# Nanobody design against a P-II family nitrogen regulator

The target is a P-II family nitrogen regulator from a Planctomycetota bacterium.

Target sequence: MKLVVGIVRPERLEAVKEELARAKVFRLTVSDAQGFAPTDGPGAASAAAAYARAAGGAEPVRKVKLEVAVNEPFVEPTVQAILRGANGGEGASNSSGGDGVVFVLPLDEAVRIRTGERGPEAI

Starting nanobody, numbered sequentially like the target: QVQLVESGGGLVQAGGSLRLSCAASGSIEIFDAMGWYRQAPGKQRDFLAVILDDGRAYYADSVKGRFTISRDNAKNTAYLQMNSLKVEDTAVYYCAANNQGYRTFQYWGQGTQVTVSS

Here is the predicted structure of the unmutated complex.
């Protein structure tokens, strides 16, 4: 079992959901997130100051976090679905960079709240 | 009752090729996914490849570029073309399938032995 975590632009969420559905992935959790990236080199005096410098004094970039628990055969289909949806079907070169990231994390145990089922059948 | 039956296993020399088939019976609907696994003696069952009902295929890194999964939905059959076989590919190969709404493979074949000699 893996937990697949996607950080994508909000405007790509519906396209990602469509690609996940084509991959037979129907369960996901979505949350709002904020992205920060460093824009400056050394000299940050604190964590708060480092984030302010990285953002250039501008607002954080809005992101969406997707979380998908999947069994091994569907890990790669899920990753590819998120990549396809996040990069868009509008063309390959319209990205301004920072299209997001996908993490694949080990998932030791899942427990379905309704039934108490554990492991692969819980997800 | 759905049954999956693998065929095409056997003995082959390293560098050779084999094509495995997995025929399904007892199902009226095409499977959402069909896949291949293998299990070498003393090892865990390893995922190799999965193919969705629209023909999109995905592979484990260990076999990417050497193995090709395909399916024929009209025959309810999956195939695994194995090229450039290595001694390390020696295992029992299992076919698996699932129906709509399932997140695990519900159906498993009995397995077919593939032995790669040096």

Every structure and binding effect described here is predicted by computation, not measured.

## Round 1: Arg56Trp and Thr104Ile

The Arg56Trp/Thr104Ile variant's predicted affinity for the target decreases, so the starting design remains the baseline. In CDR2, Arg56 forms a salt bridge with target Glu19 and a hydrogen bond to the Arg22 backbone, whereas tryptophan only rests against target Arg84. In CDR3, Ile104 keeps threonine's contact with target Pro120 and Glu121 but has no hydroxyl to hydrogen-bond with Glu121. Either polar loss could be responsible.

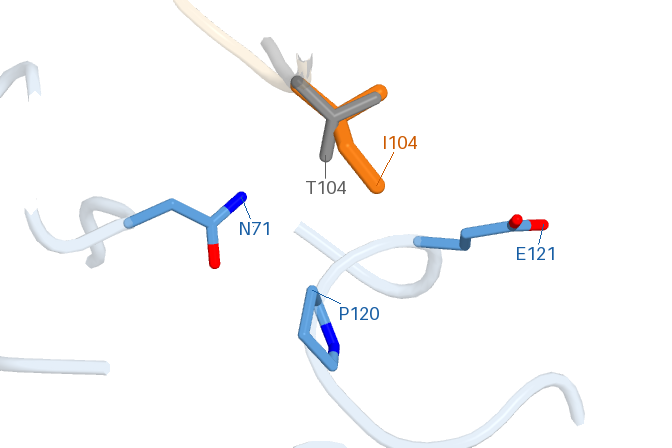
Thr104Ile beside target Asn71, Pro120 and Glu121, with the old side chain gray, the new one orange and target residues blue. These views use one predicted model apiece and draw its polar contacts as dashes; some don't hold up in repeat predictions, and the text doesn't count them.

## Round 2: Asp54Asn and Tyr102Arg

Our model suggests that Asp54Asn with Tyr102Arg enhances recognition of the target, and both enter the baseline. Neither original residue, in CDR2 and CDR3 respectively, holds a lasting contact. Asn54 just grazes target Arg22, while the long, positive Arg102 forms a salt bridge with target Glu121. Binder Arg56 and Tyr58 also gain contacts with target Arg84. The new charge pair is a plausible cause, though the replacements are not tested separately.

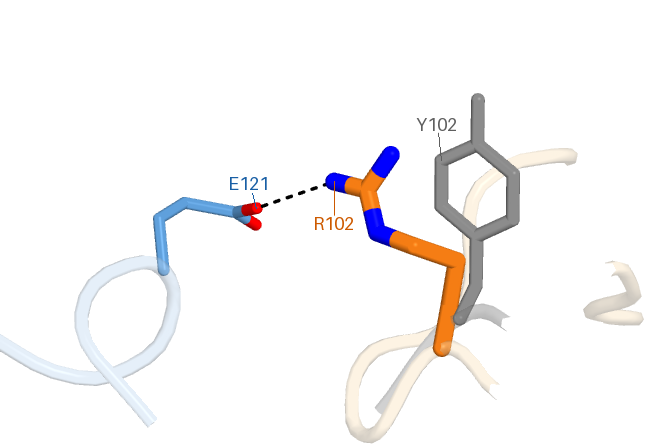
Tyr102Arg with target Glu121.

## Round 3: Thr104Ser

With Thr104Ser included, the binder is expected to track the baseline closely, and threonine stays. Serine preserves the hydrogen bond to target Glu121 but, lacking the methyl group, no longer nestles against Pro120 and Glu121. Binder Val50 picks up contact with target Pro73. The methyl group appears to contribute little here.

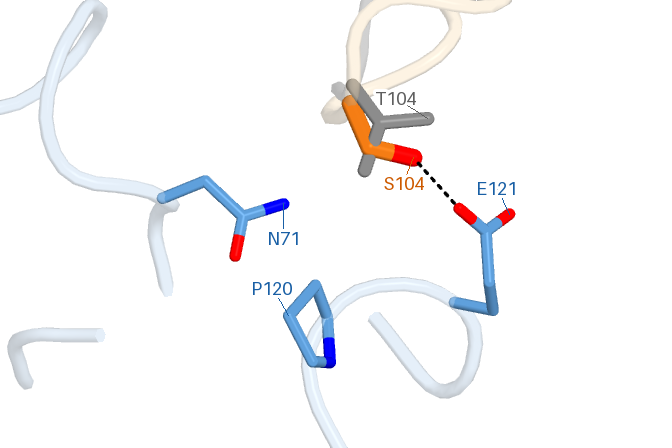
Thr104Ser near target Asn71, Pro120 and Glu121.

## Round 4: Asn54Tyr and Tyr58Arg

Predicted binding strength for the Asn54Tyr/Tyr58Arg variant is far lower than for the baseline, and both are dropped. The variant cannot be placed reliably, so its contacts are unknown. In the baseline, Asn54 is peripheral, but the CDR2 residue Tyr58 lies along target helix residues Glu76, Pro77 and Gln80 and hydrogen-bonds to Arg84. Swapping that ring for a flexible positive chain near Arg84 may be costly, as may the added bulk at binder position 54.

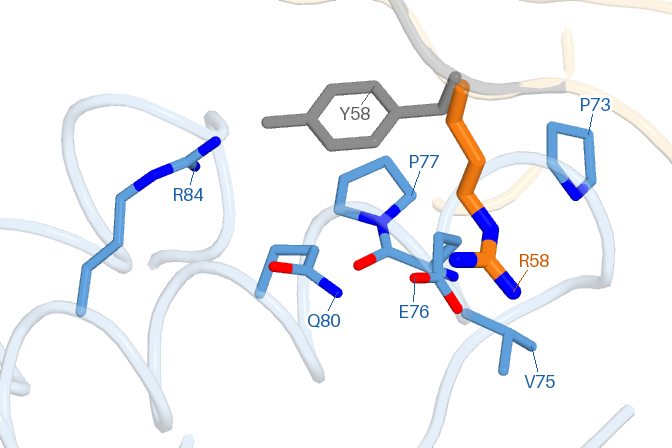
Tyr58Arg laid onto the earlier design's pose, with target Pro73, Glu76, Pro77, Gln80 and Arg84.

## Round 5: Asp32Ser and Asp53Gln

For the Asp32Ser/Asp53Gln variant, computed affinity relative to the baseline falls sharply, and both aspartates stay. No dependable binding arrangement emerges. In the baseline, Asp32 in CDR1 touches target Lys24 and Asp53 in CDR2 forms a salt bridge with it. Neutralizing both probably deprives this lysine of its charge partners, though their individual importance is unresolved.

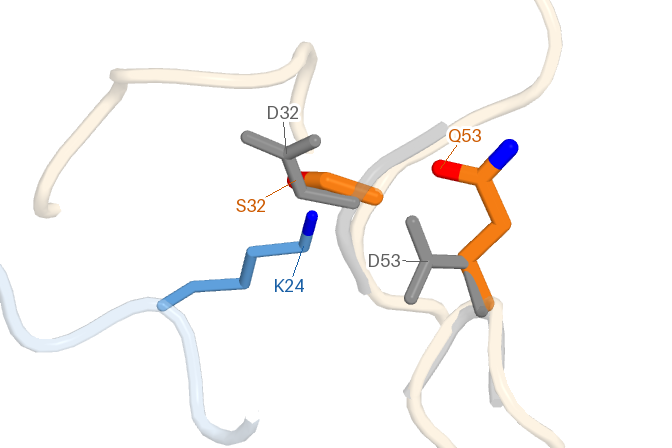
Asp32Ser and Asp53Gln with target Lys24.

## Round 6: Arg56Lys

The Arg56Lys variant's modelled affinity decreases, so arginine is retained. Lysine still lies against the similarly charged target Arg84 but loses the salt bridge to Glu19. Binder Tyr58 also loses its hydrogen bond to Arg84. Positive charge alone seems insufficient: reaching Glu19 may take arginine's longer side chain and broad guanidinium group.

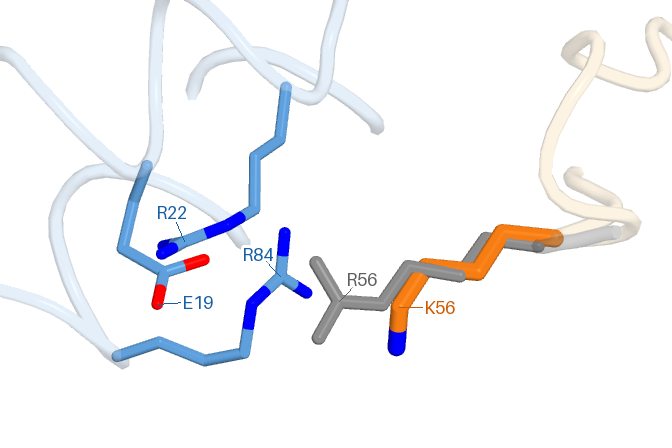
Arg56Lys among target Glu19, Arg22 and Arg84.

## Round 7: Asn54Ser and Arg56Tyr

Our model suggests that Asn54Ser with Arg56Tyr severely hinders recognition, leaving the baseline unchanged. Ser54 gives up asparagine's faint contact with target Arg22. Tyr56 leans on target Arg84 but cannot form the Glu19 salt bridge. That bridge is also missing with tryptophan and lysine, which makes it a likely factor, although a contribution from Ser54 cannot be excluded.

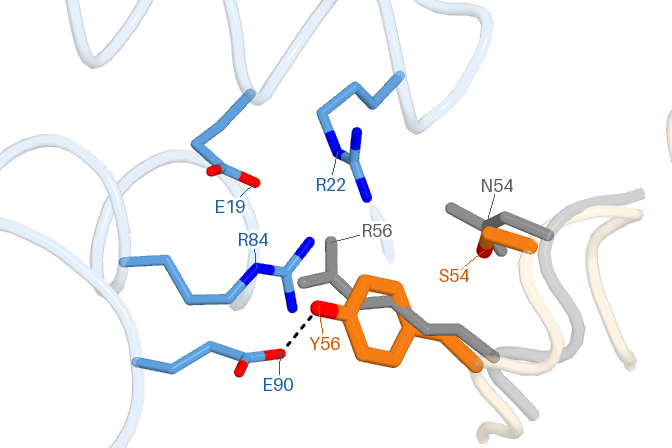
Arg56Tyr and Asn54Ser with target Glu19, Arg22, Arg84 and Glu90.

## Round 8: Leu52Ile and Asn54Asp

With Leu52Ile and Asn54Asp included, the binder is predicted to outbind the baseline, and both are carried forward. In CDR2, the branched Ile52 contacts target Lys24 where leucine contacted Ala23. The restored Asp54 now forms a salt bridge with target Arg22, perhaps offsetting the positive binder Arg56, which now sits near that same arginine. The starting design has Asp54 without this bridge, so the pairing seems to depend on its surroundings, and neither replacement can take sole credit.

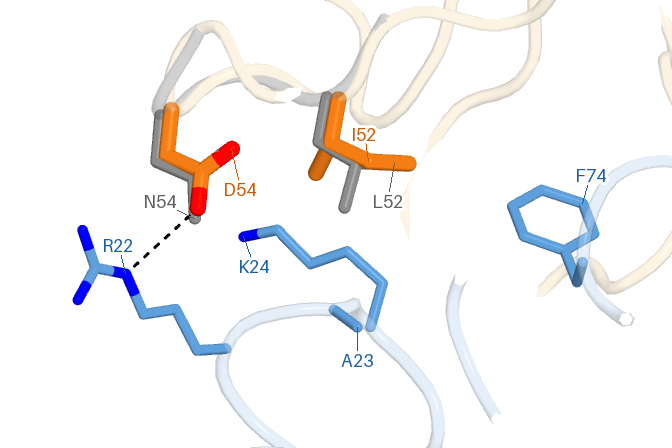
Leu52Ile and Asn54Asp with target Arg22, Ala23, Lys24 and Phe74.

## Round 9: Arg102Asp and Phe105Arg

Binding strength for the Arg102Asp/Phe105Arg variant is computed to be much lower than for the baseline, and neither is kept. Asp102 trades the salt bridge with target Glu121 for a backbone hydrogen bond to target Arg112. Arg105, also in CDR3, takes over the Glu121 bridge but abandons phenylalanine's contact with target Pro73.

The binder shifts, and its framework Phe47 leaves target Glu72 and Pro73 while its Arg56 leaves Arg84. New contacts from binder Val50, Ile52 and Asn98 apparently do not compensate. A bridge to Glu121 seems a poor substitute for aromatic cover over Pro73.

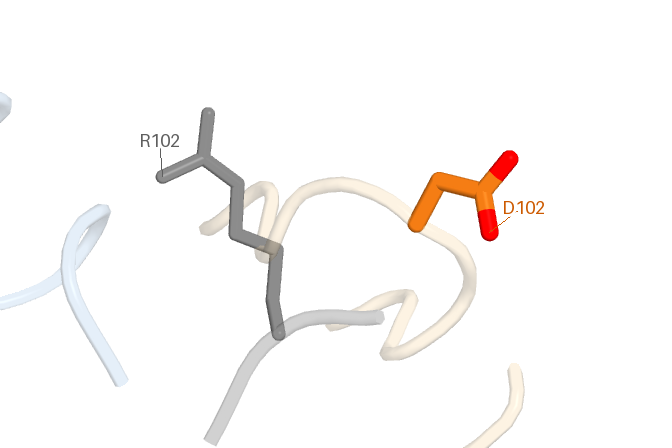
Arg102Asp with the old binder laid onto the new pose and no target residue close enough to be drawn.

## Round 10: Asp54Glu and Thr104Ile

For the Asp54Glu/Thr104Ile variant, predicted affinity falls well below that of the baseline, which stands. The longer Glu54 keeps its charge yet only brushes target Arg22, and Ile104 again lacks the hydrogen bond to target Glu121. Binder Phe47 and Arg56 lose contact with target Glu72 and Arg84 respectively, while binder Ile52 and Asp53 gain contact with Ala23 and Lys24. The decline may reflect several of these losses together.

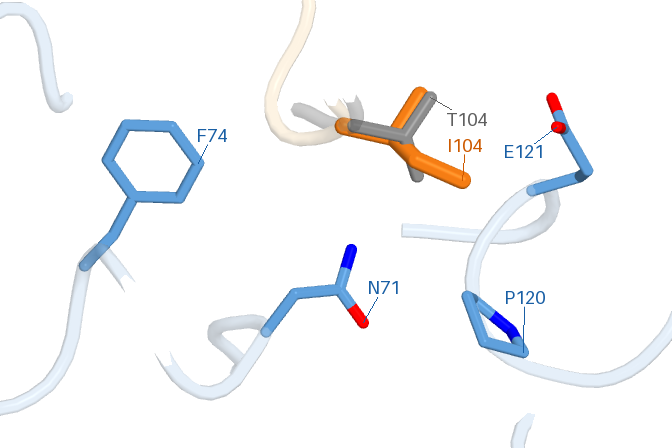
Thr104Ile with target Asn71, Phe74, Pro120 and Glu121.

## Round 11: Ala33Lys

The Ala33Lys variant's expected affinity decreases, so alanine remains. Both side chains at this CDR1 position touch target Phe74, and lysine adds a hydrogen bond to the target Ala23 backbone. However, binder Phe47 loses contact with target Glu72. A long, charged side chain may fit poorly beside the Phe74 ring, at a cost the extra bond does not repay.

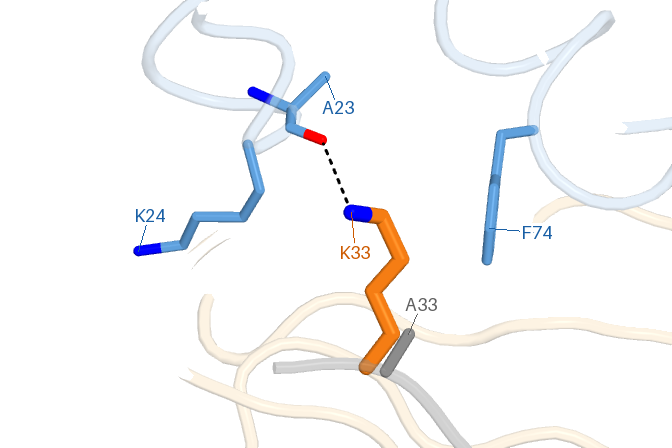
Ala33Lys with target Ala23, Lys24 and Phe74.

## Round 12: Arg103Ser

Our model suggests that Arg103Ser enhances recognition, and it joins the baseline. In CDR3, Arg103 touches target Ile123 and hydrogen-bonds through its backbone to Asn71. Serine keeps that bond, settles against target Val70 and Phe74, and adds hydrogen bonds to the Asn71 side chain and the Asn71 and Ile123 backbones. Its small size probably lets the loop sit closer.

Binder Asp32 also regains a salt bridge with target Lys24, and binder Ile52 reaches Ala23. The predicted gain comes despite binder Arg102 nearing the positive target Arg27 and binder Thr104 losing its Pro120 contact and Glu121 hydrogen bond.

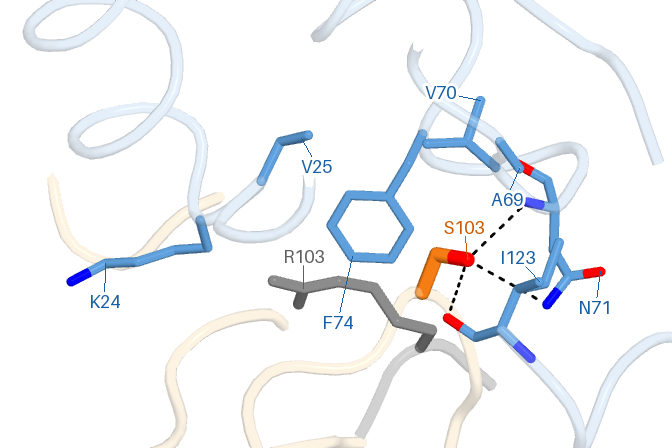
Arg103Ser among target Ala69, Val70, Asn71, Phe74 and Ile123.

## Round 13: Asp54Asn and Phe105Tyr

With Asp54Asn and Phe105Tyr included, the binder is predicted to underperform the baseline badly, and both are discarded. Its position on the target is too uncertain to assign contacts. Asp54 now only skims target Arg22 in the baseline, and asparagine was tolerated there earlier. Suspicion therefore falls on the hydroxyl added to the ring that meets target Pro73, but the pair does not isolate it.

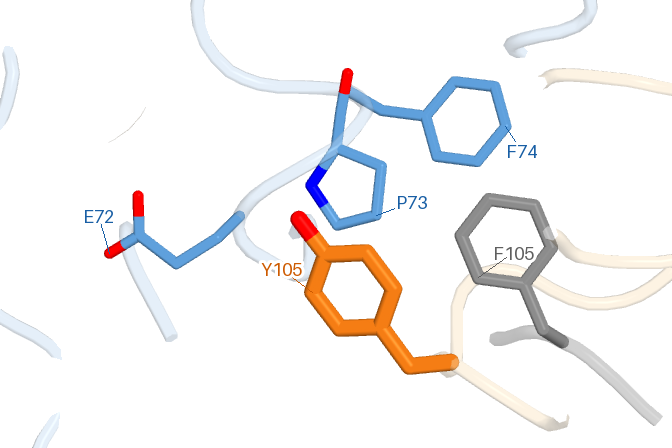
Phe105Tyr with target Glu72, Pro73 and Phe74.

## Round 14: Arg102Lys and Ser103Gln

Modelled binding strength for the Arg102Lys/Ser103Gln variant seems level with the baseline, which is retained. Arg102 by now bridges to target Glu117, hydrogen-bonds to the Glu121 backbone and lies against Arg27 and Ile123, whereas lysine merely grazes target Phe74. Gln103 keeps contact with target Val70, Asn71 and Phe74, exchanging bonds to Ile123 for one to the Ala69 backbone.

Binder Thr104 recovers its Pro120 contact and Glu121 hydrogen bond. That recovery, along with less positive charge near target Arg27 and Arg112, may balance the losses.

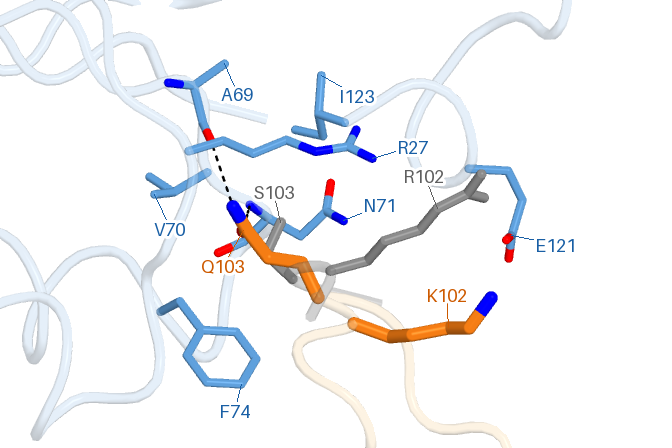
Ser103Gln and Arg102Lys with target Arg27, Ala69, Val70, Asn71, Phe74, Glu121 and Ile123.

## Round 15: Asp53Tyr and Ser103Asn

For the Asp53Tyr/Ser103Asn variant, computed affinity falls steeply, and the baseline holds. No trustworthy complex is obtained. Tyr53 cannot supply aspartate's salt bridge to target Lys24, and Asn103 may disturb serine's hydrogen bonds to target Asn71 and Ile123. Since the larger glutamine is tolerated at binder position 103 in round 14, the lost charge is the likelier, though unproven, cause.

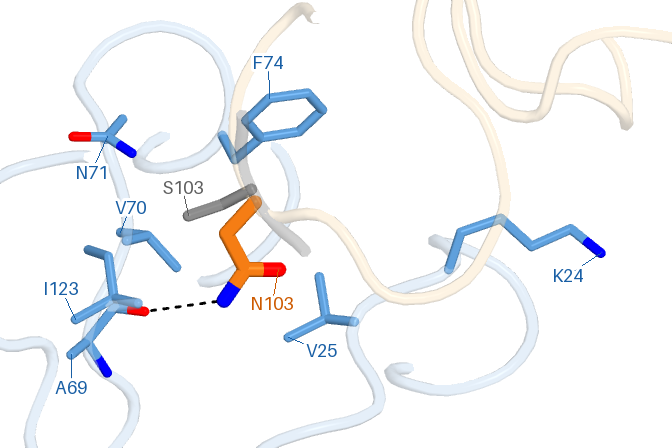
Ser103Asn with target Val70, Asn71, Phe74 and Ile123.

## Final design and target preferences

The best design is the round 12 variant, which differs from the start by Leu52Ile, Tyr102Arg and Arg103Ser. It is predicted to bind far better than the starting nanobody, with a confidently modelled interface.

Final sequence: QVQLVESGGGLVQAGGSLRLSCAASGSIEIFDAMGWYRQAPGKQRDFLAVIIDDGRAYYADSVKGRFTISRDNAKNTAYLQMNSLKVEDTAVYYCAANNQGRSTFQYWGQGTQVTVSS

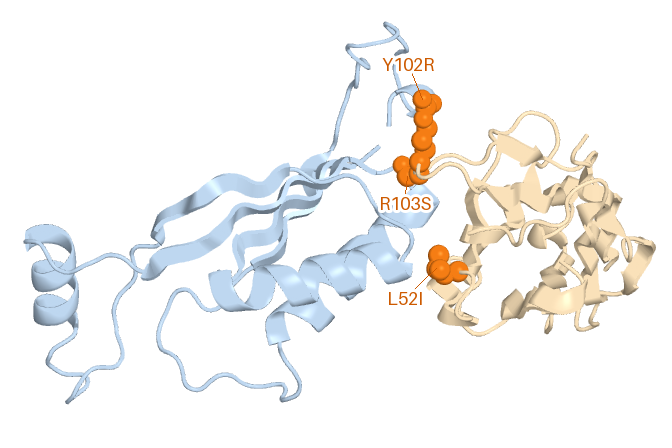
The final complex, with the target pale blue, the binder pale orange and side chains that differ from the start as orange spheres.

The predictions favor a largely nonpolar center flanked by charge pairs. Binder Phe47, Val50 and Phe105 cover target Pro73, the small Ala33 meets Phe74, Ile52 contacts Ala23 and Lys24, and Tyr58 follows the helix from Glu76 to Gln80. Around these, they favor acidic residues at binder positions 32 and 53 for target Lys24, and specifically arginine at 56 for Glu19.

In CDR3, they favor a small hydrogen-bonding residue at 103 beside target Asn71 and Ile123. Arginine at 102 can reach target Glu117 or Glu121, although the Lys102/Gln103 pair does about as well. Serine can stand in for threonine at 104.

The clearest replacements to avoid are lysine at binder positions 33 and 56, each unfavorable on its own. Evidence from pairs also argues against removing the charge of Asp53, replacing Tyr58 or Phe105, and putting isoleucine at 104 or an aromatic residue at 56.